The target is a bacterial cyclophilin-like domain-containing protein.

Target sequence: MIVTVNGHDLELELADNRSAQALVDLVGTEGLTLTMEDYGGFEKVGLLPQRLHADDEQITTGPGDVILYQGDKLAIYDGTNSWSFTRLGRITGVGEQELRQVLGPGDISATLRRSGTEG

Starting antibody Fv, numbered sequentially along each chain: VH: EVQLLESGGGVVQPGGSLRLSCAASGFTFSKYNMNWVRQAPGRGLEWVSAIIAIGGDTYYADSVKGRFTISRDNSKNTLYLQMNSLRAEDTAVYYCAKLQRGGFNDGGPDGLHYWGQGTLVTVSS VL: DIVMTQSPLSLPVTPGEPASISCRSSQSLLAEYGINFLDWYLQKPGQSPQLLIYLASNRLSGVPDRFSGSGSGTDFTLKISRVEAEDVGVYYCMQNLQIPYTFGQGTRLEIK

Modelled complex:
């Protein structure tokens, strides 16, 4: 799955679980654009258009973690938190500093789409 | 400059009620979880309650569940603690606290932990 | 609940000498990414608590480098390499891995 933020395409490596599959299904072939608010300077959080399946457990996040919060919020982490979350995946292929620069210090618009390599 | 200023403490009889307020400034109040922590005279620190920025969920220590209610008014940058059915063991200085753990914001005001100066609640007959 | 136990509870120190405070948790505070959710606070006389060390070993900007934190899992240490008169107060460890957040009993550092 690809997440586009501030003109940068980021690879999202999905977790192998029902919640990550539900996200793929929600994104569909059309993609999904979210307005995501910065909270605490360590996460960007956007409301999903529908609730997804959640299997919450105590999870510690780091930069690049993508999280389902309370079943209806998608969070992209650029810092550390520990809370009851469902893991959706992890942004890969970039270092911590580069990711923080791409996400920036404020609210973002993120576009999610399936990894379509077929032209 | 980040400031947290508690008020509303005082002397009250057992079974009474008080409402504490904490005025926040110097950071984007609505974007942060907020907490109450208390310290009985000559004693250690005890976490009392938290309110989550996203969704507004509230959490309480077992010692205060059912008696205390945390709330916030983001339009006034103010955190509240409604304390009902007060007991002698609730006597303490109550601190308003922004207990934000690490973030990417270069250690700026929004990324740091802050405590107010506290307000004293005395429950005495 | 995670129980935090500090030792010693009273620590008289001669100025210029080192000090060491131990904190032990009833459950591991070590989480993913090698992160330990343990903070150290100092409460100076008549003041509110102030953060010194976060996530076991990270010194907050403006805190003197004579303060250091170490440890992992269930055992943590705060060290002061050379105690100064301004270091007097009560030191608390706190876990913020999970709610309820819990504090050690405090260590009163005094100049003897």
């Amino acid at each position: 799955m690809i997440v586009t933020v501030n003109g940068h395409d980021l690879e999202l490596e999905l977790a192998d679980n029902r919640s990550a599959q539900a996200l793929v299904d929600l994104v569909g072939t059309e993609g999904l654009t979210l307005t995501m608010e910065d909270y605490g300077g360590f996460e960007k959080v956007g409301l999903l258009p529908q609730r997804l399946h959640a299997d919450d457990e105590q999870i510690t996040t780091g930069p690049g973690d993508v999280i389902l919060y309370q079943g209806d919020k998608l969070a992209i982490y650029d810092g550390t938190n520990s809370w009851s979350f469902t893991r959706l995946g992890r942004i890969t292929g970039v270092g911590e500093q580069e990711l923080r620069q791409v996400l920036g210090p404020g609210d973002i618009s993120a576009t999610l789409r399936r990894s379509g390599t077929e032209g | 400059e980040v400031q947290l200023l508690e008020s509303g403490g005082g002397v009250v009889q057992p079974g009474g009620s008080l409402r504490l307020s904490c005025a926040a400034s110097g950071f984007t109040f609505s974007k942060y979880n907020m907490n109450w922590v208390r310290q009985a005279p000559g004693r250690g620190l005890e976490w009392v309650s938290a309110i989550i920025a996203i969704g507004g969920d509230t959490y309480y220590a077992d010692s205060v569940k059912g008696r205390f209610t945390i709330s916030r008014d983001n339009s006034k940058n103010t955190l509240y603690l409604q304390m009902n059915s007060l007991r002698a063991e609730d006597t303490a200085v109550y601190y308003c606290a922004k207990l934000q753990r690490g973030g990417f914001n270069d250690g700026g005001p929004d990324g740091l932990h802050y405590w107010g100066q506290g307000t004293l609640v005395t429950v005495s007959s | 609940d995670i129980v935090m136990t500090q030792s010693p509870l009273s620590l008289p120190v001669t100025p210029g000498e080192p000090a060491s405070i131990s904190c032990r948790s009833s459950q591991s505070l070590l989480a993913e990414y090698g992160i330990n959710f343990l903070d150290w606070y100092l409460q100076k006389p008549g003041q509110s608590p102030q953060l010194l060390i976060y996530l076991a070993s990270n010194r907050l900007s403006g805190v003197p480098d004579r303060f250091s934190g170490s440890g992992s899992g269930t055992d943590f240490t705060l060290k002061i390499s050379r105690v100064e008169a301004e270091d007097v107060g009560v030191y608390y460890c706190m876990q913020n891995l999970q709610i309820p957040y819990t504090f050690g009993q405090g260590t009163r550092l005094e100049i003897k």

All structures and binding effects described here are computed predictions, and none has been measured.

Round 1 tests heavy p.Gln100Glu, which is classified as affinity-neutral in the prediction. In CDR-H3, the glutamine rests against target Phe42, whereas the glutamate only grazes it. Neither that contact nor the added charge seems to matter much, and the starting design remains the reference.

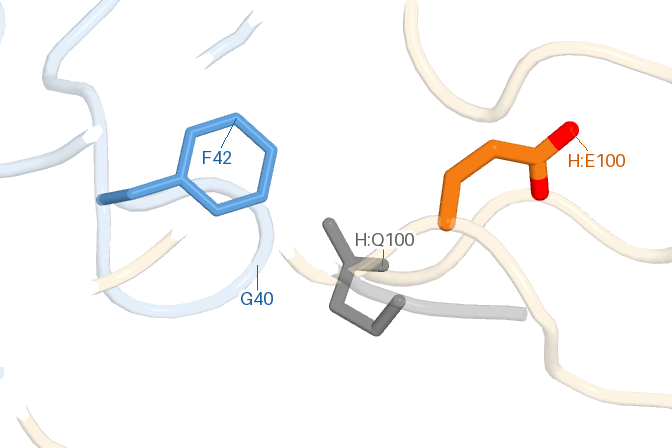
Heavy p.Gln100Glu near target Gly40 and Phe42, with the old side chain in gray, the new one in orange and target residues in blue. These views use one predicted model apiece and draw its polar contacts as dashes; a bond that most other predictions lack is treated as absent in the text.

In round 2, the light p.Phe37Trp variant is predicted to bind far more strongly than the reference. The CDR-L1 phenylalanine lies against target Thr60, Thr80 and Ser82. Tryptophan keeps these contacts, reaches target Asn81 and hydrogen-bonds to Thr60. A larger ring carrying an NH donor plausibly suits this polar patch, even though heavy Lys31 loses its salt bridge to target Asp107. The variant becomes the reference.

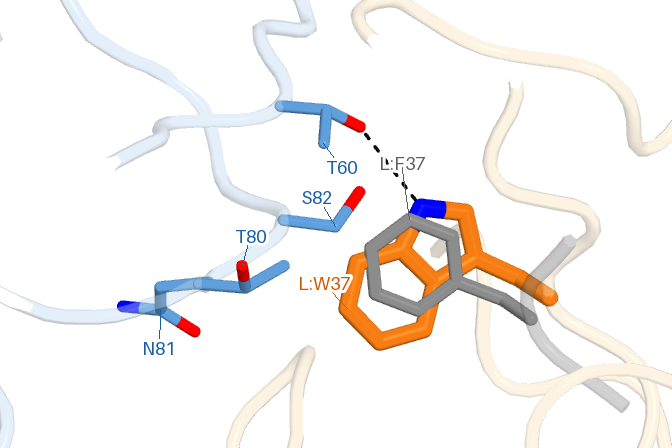
Light p.Phe37Trp with target Thr60, Thr80, Asn81 and Ser82.

Round 3 places p.Asn105Asp on the heavy chain, and predicted binding goes up. The CDR-H3 asparagine only brushes target Gly41, while the aspartate lies against target Glu96 and hydrogen-bonds to it through the backbone. Heavy Arg101 and Gly102 also gain hydrogen bonds, to target Asn81 and Thr80 respectively. Since neighboring acids ordinarily repel, the benefit may come from a better seated loop. The edit is carried forward.

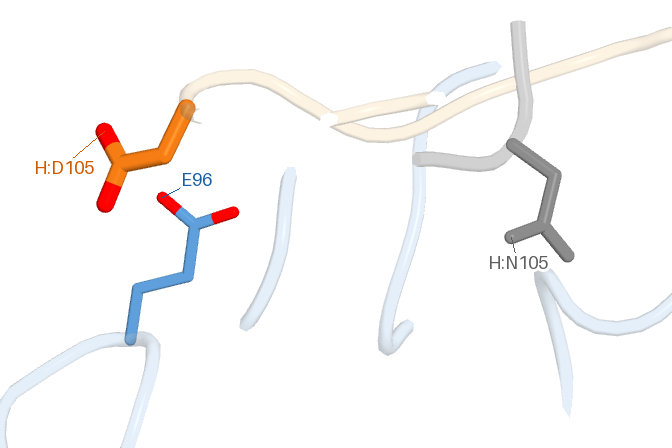
Heavy p.Asn105Asp beside target Glu96, with the old binder laid onto the new pose.

The heavy p.Asp57Val edit of round 4 is expected to leave the antibody far less able to bind. The CDR-H2 aspartate hydrogen-bonds to target Gln70, which valine's hydrocarbon side chain cannot do. CDR-H3 contacts shift too, with both gains and losses, but the missing polar bond is the most direct explanation. Aspartate stays.

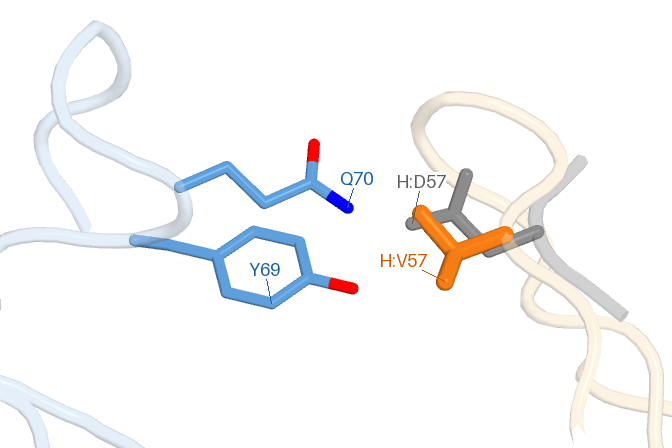
Heavy p.Asp57Val near target Tyr69 and Gln70.

In round 5, predicted affinity following light p.Tyr33Phe is much lower. The CDR-L1 tyrosine covers target Thr60, Thr61, Gly62 and Arg90, and hydrogen-bonds to target Asp65 and Arg90. Phenylalanine stays against Thr60 through Gly62 but loses Asp65 and Arg90, and heavy Gly102 releases target Thr80. The side chains differ only by a hydroxyl, which therefore appears to be a key anchor. The edit is dropped.

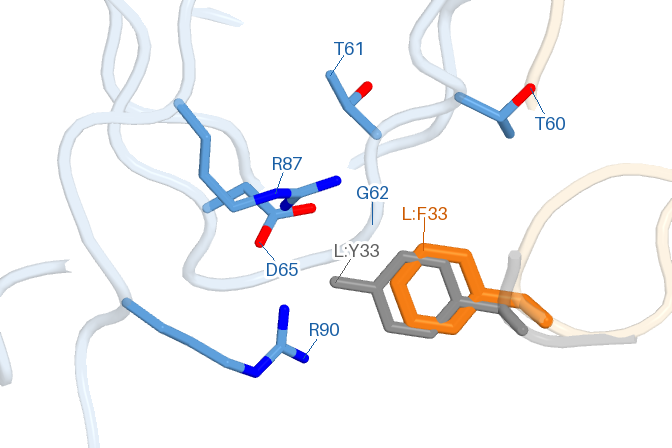
Light p.Tyr33Phe with target Thr60, Thr61, Gly62, Asp65 and Arg90.

According to the prediction for round 6, light p.Asn96Arg makes the antibody worse at holding the target. Both side chains at this CDR-L3 position make only marginal contact with target Ser82. Heavy Gly102 loses a hydrogen bond to target Thr80, so the long, charged arginine may act indirectly, although the local contacts offer no explanation. Asparagine is kept.

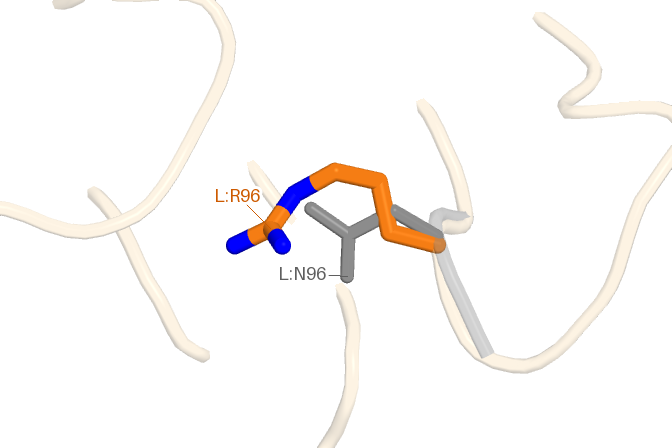
Light p.Asn96Arg, with no target residue close enough to be drawn.

Round 7 tests heavy p.Asp110Asn, classified by the prediction as affinity-enhancing. The CDR-H3 aspartate has no stable contact with the target, whereas asparagine hydrogen-bonds to target Thr80. The amide is similar in size but uncharged, and it can donate as well as accept hydrogen bonds, which probably explains the gain. This variant is the new reference.

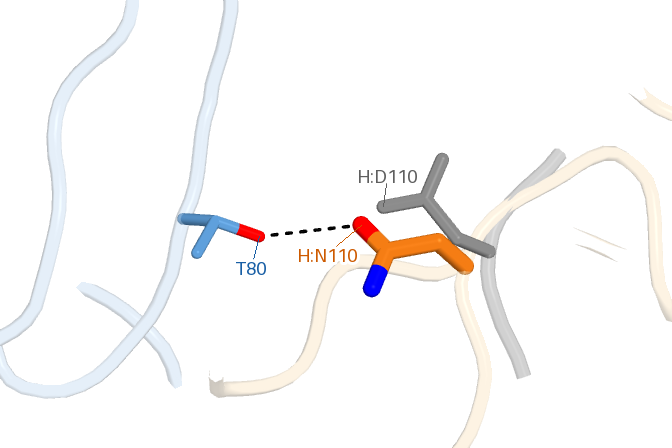
Heavy p.Asp110Asn beside target Thr80.

In round 8, the light p.Trp37Ala variant has a far weaker modelled hold on the target than the reference. Alanine gives up the hydrogen bond to target Thr60 and all steady contact with Thr60, Thr80, Asn81 and Ser82. Heavy Arg101 and Gly102 also lose hydrogen bonds to this patch. Taken with round 2, this suggests that a large ring both fills the site and supports CDR-H3. Tryptophan remains.

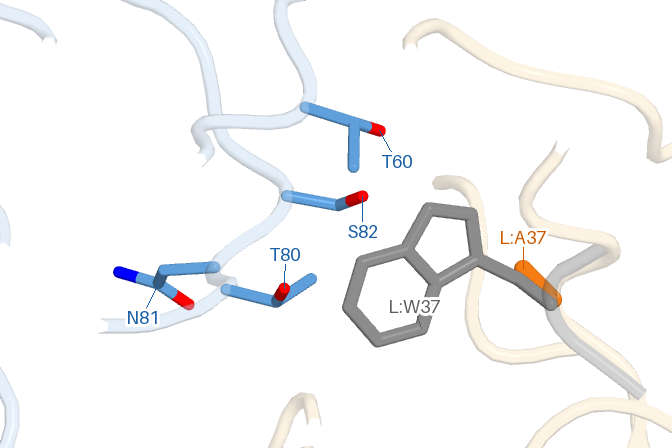
Light p.Trp37Ala with target Thr60, Thr80, Asn81 and Ser82.

Round 9 puts p.Tyr101Val on the light chain, and predicted binding falls sharply. The CDR-L3 tyrosine merely skims target Trp83, and valine makes no lasting contact. So small a direct loss hardly explains the result. Heavy Arg101, heavy Gly102 and light Tyr33 each lose a contact as well, hinting that the ring braces the surrounding loops. The reference stands.

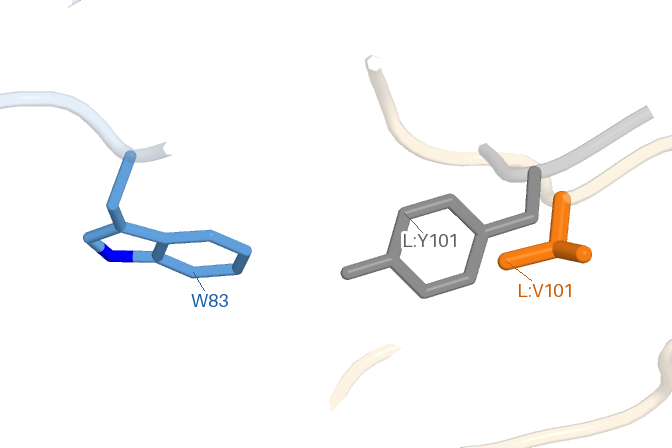
Light p.Tyr101Val near target Trp83.

Heavy p.Gly107Gln, in round 10, is expected to leave the antibody about as able to bind as before. The CDR-H3 glycine scarcely meets target Arg100, while glutamine lies against it, and light Ile35 gains contact with target Thr80. There seems to be room for a side chain here, but the added contact brings no clear benefit. Glycine is retained.

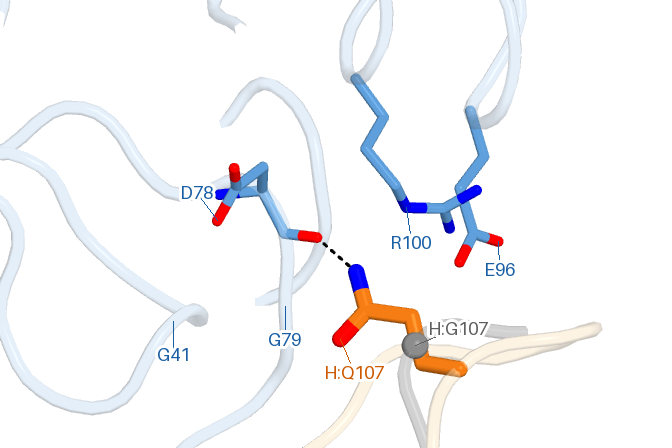
Heavy p.Gly107Gln near target Glu96 and Arg100.

In round 11, computed affinity after heavy p.Ile54Asn is far lower. The CDR-H2 isoleucine nestles among target Tyr39, Val45, Tyr69 and Lys73, whereas asparagine keeps only a faint contact with Tyr39. Heavy Lys31 loses its contacts with target Glu37 and Tyr39, and heavy Ile52 leaves target Trp83. A polar amide is probably a poor fit for this largely hydrophobic site, despite a new hydrogen bond between heavy Asp57 and target Tyr69. Isoleucine stays.

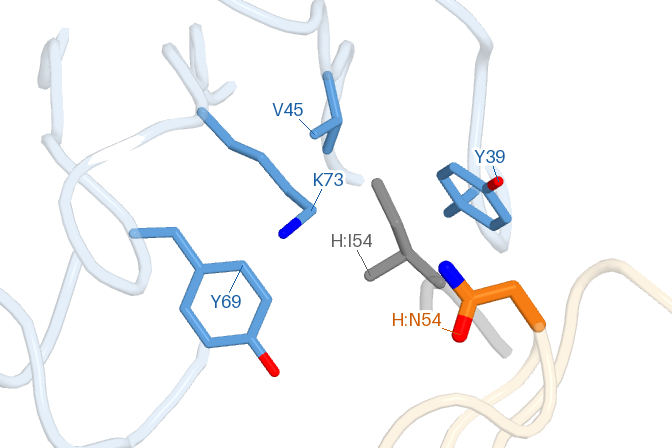
Heavy p.Ile54Asn with target Tyr39, Val45, Tyr69 and Lys73.

The prediction for round 12 is that light p.Glu32Met weakens the antibody's grip. The CDR-L1 glutamate lies along target Ile59 and Thr60, hydrogen-bonds to the Thr60 backbone and forms a salt bridge with target Arg87. Methionine has similar reach but no charge, and it only brushes Thr60 and Arg87. The lost polar interactions likely account for the decline, and the edit is set aside.

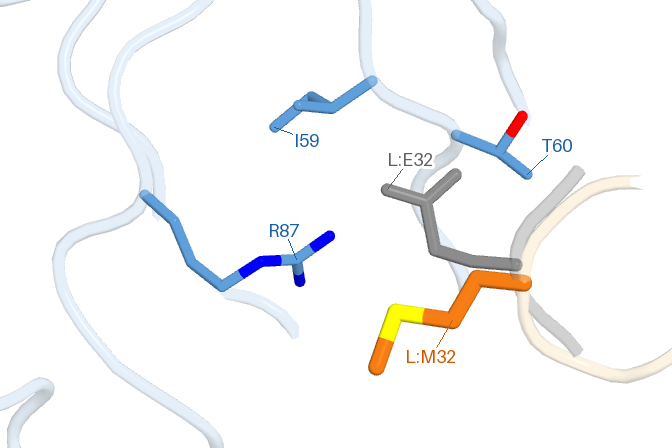
Light p.Glu32Met with target Ile59, Thr60 and Arg87.

Round 13 tests heavy p.Asp106Glu, whose predicted class is affinity-neutral. The CDR-H3 aspartate makes a backbone hydrogen bond with target Glu96 but also brings a like charge close to it. The longer glutamate has no steady target contact, so losing the bond and relieving the repulsion may roughly cancel. The reference is unchanged.

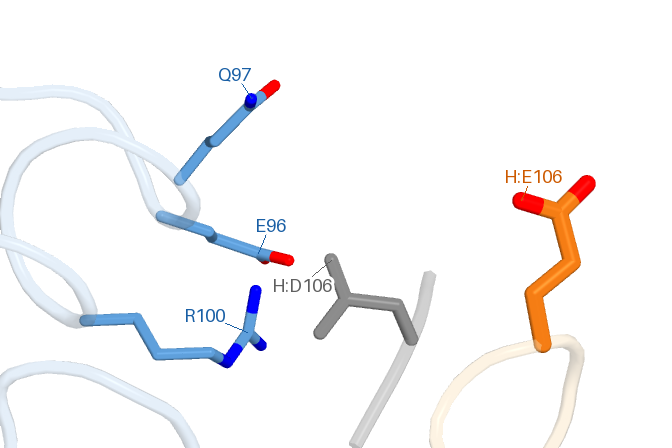
Heavy p.Asp106Glu near target Glu96, Gln97 and Arg100.

In round 14, the heavy p.Gly107Lys variant is modelled to bind about as strongly as the reference. Where glycine hardly reaches target Arg100, lysine sets a positive charge near it, with no evident penalty. As with glutamine in round 10, the position appears to tolerate a long polar side chain without profiting from it. Glycine again stays.

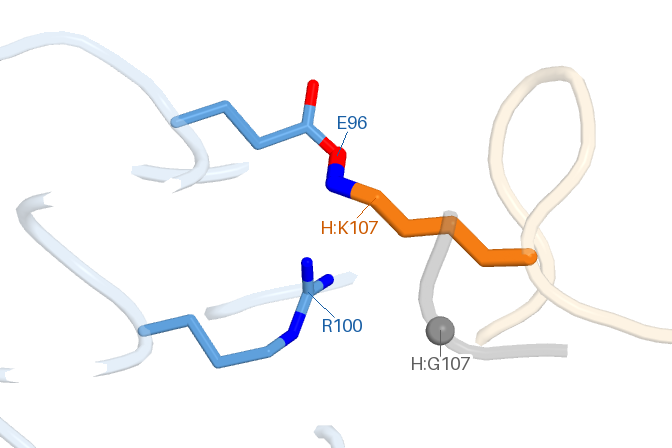
Heavy p.Gly107Lys near target Glu96 and Arg100.

Round 15 introduces p.Tyr33Asn on the light chain, and predicted binding drops steeply. Asparagine only grazes target Thr60 and Thr61, losing tyrosine's contact with Gly62 and its hydrogen bonds to Asp65 and Arg90. Neighboring light Glu32 also lets go of Thr60, and a new salt bridge between heavy Asp105 and target Arg100 does not compensate. Read alongside round 5, the site seems to need a polar group held at the reach of a ring. Tyrosine is kept.

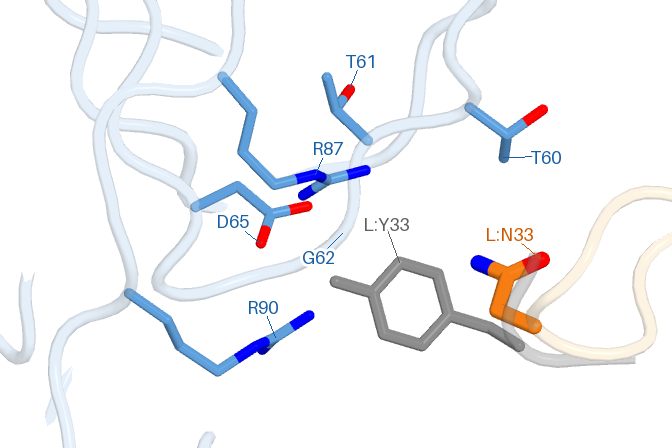
Light p.Tyr33Asn with target Thr60, Thr61, Gly62, Asp65 and Arg90.

Heavy p.Asp106Phe, in round 16, is expected to leave the antibody less able to bind. Phenylalanine loses the backbone hydrogen bond to target Glu96 and finds no stable partner, though heavy Gln100 and Arg101 gain hydrogen bonds to the target backbone. Glutamate loses the same Glu96 bond without a clear cost, so that loss alone cannot be the reason. A bulky hydrophobic ring may simply suit this loop poorly. Aspartate remains.

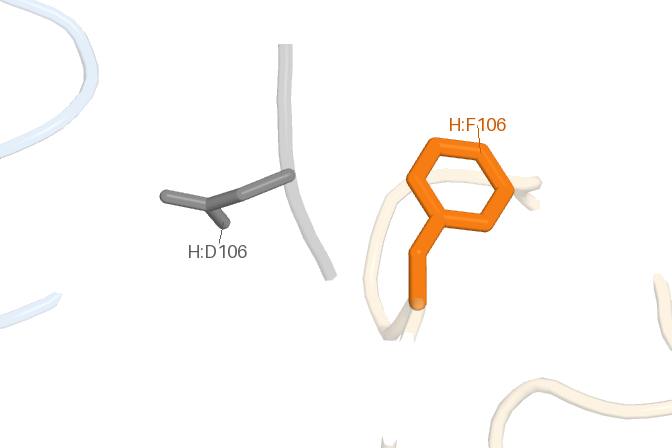
Heavy p.Asp106Phe, with the old binder laid onto the new pose and no target residue close enough to be drawn.

In round 17, predicted affinity following heavy p.Arg101Tyr is lower. The CDR-H3 arginine lies against target Phe42 and Asn81 and hydrogen-bonds to Asn81, while tyrosine keeps only a glancing contact with Phe42. A long, flexible donor probably spans these partners better than a rigid ring does. The edit is not adopted.

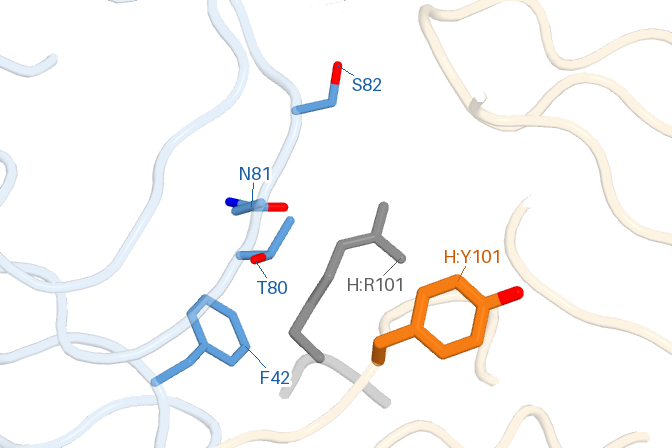
Heavy p.Arg101Tyr with target Phe42, Thr80, Asn81 and Ser82.

The best design carries light p.Phe37Trp, heavy p.Asn105Asp and heavy p.Asp110Asn. It is predicted to bind far better than the starting antibody, and its interface is modelled with confidence.

Final sequence: VH: EVQLLESGGGVVQPGGSLRLSCAASGFTFSKYNMNWVRQAPGRGLEWVSAIIAIGGDTYYADSVKGRFTISRDNSKNTLYLQMNSLRAEDTAVYYCAKLQRGGFDDGGPNGLHYWGQGTLVTVSS VL: DIVMTQSPLSLPVTPGEPASISCRSSQSLLAEYGINWLDWYLQKPGQSPQLLIYLASNRLSGVPDRFSGSGSGTDFTLKISRVEAEDVGVYYCMQNLQIPYTFGQGTRLEIK

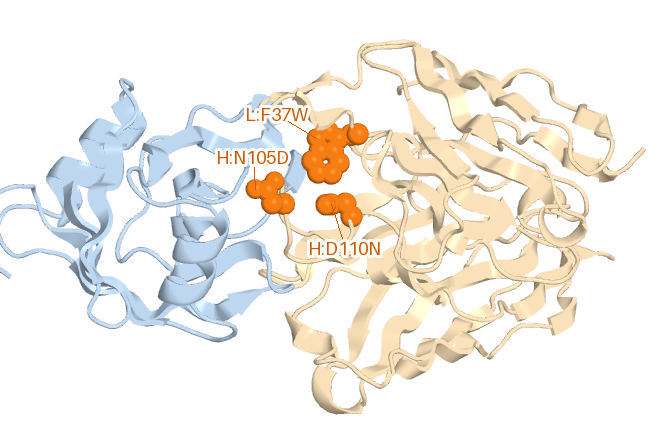
The whole final complex, with the target in pale blue, the antibody in pale orange and side chains that differ from the start as orange spheres.

Against this target, the predictions favor aromatic residues with polar groups in CDR-L1: tryptophan at light 37 for target Thr60 and Thr80 through Ser82, and tyrosine at light 33 for target Asp65 and Arg90. Beside them, light 32 is best served by an acid facing target Arg87. In CDR-H2, they favor a hydrophobic side chain at heavy 54, among target Tyr39, Val45 and Tyr69, and a hydrogen-bonding one at heavy 57, facing target Gln70. In CDR-H3, they favor arginine at heavy 101 for target Phe42 and Asn81, a neutral amide at heavy 110 for target Thr80, and aspartate at heavy 105, despite the nearby target Glu96.

Heavy 100 and 107 tolerate the polar replacements tried, and heavy 106 accepts either acid. The predictions weigh against shrinking light Trp37 or Tyr33, removing the polar groups of light Tyr33, light Glu32 or heavy Asp57, making heavy 54 polar, and placing a ring at heavy 101 or 106. They also favor keeping light Asn96 and Tyr101, which appear to matter even though they scarcely touch the target.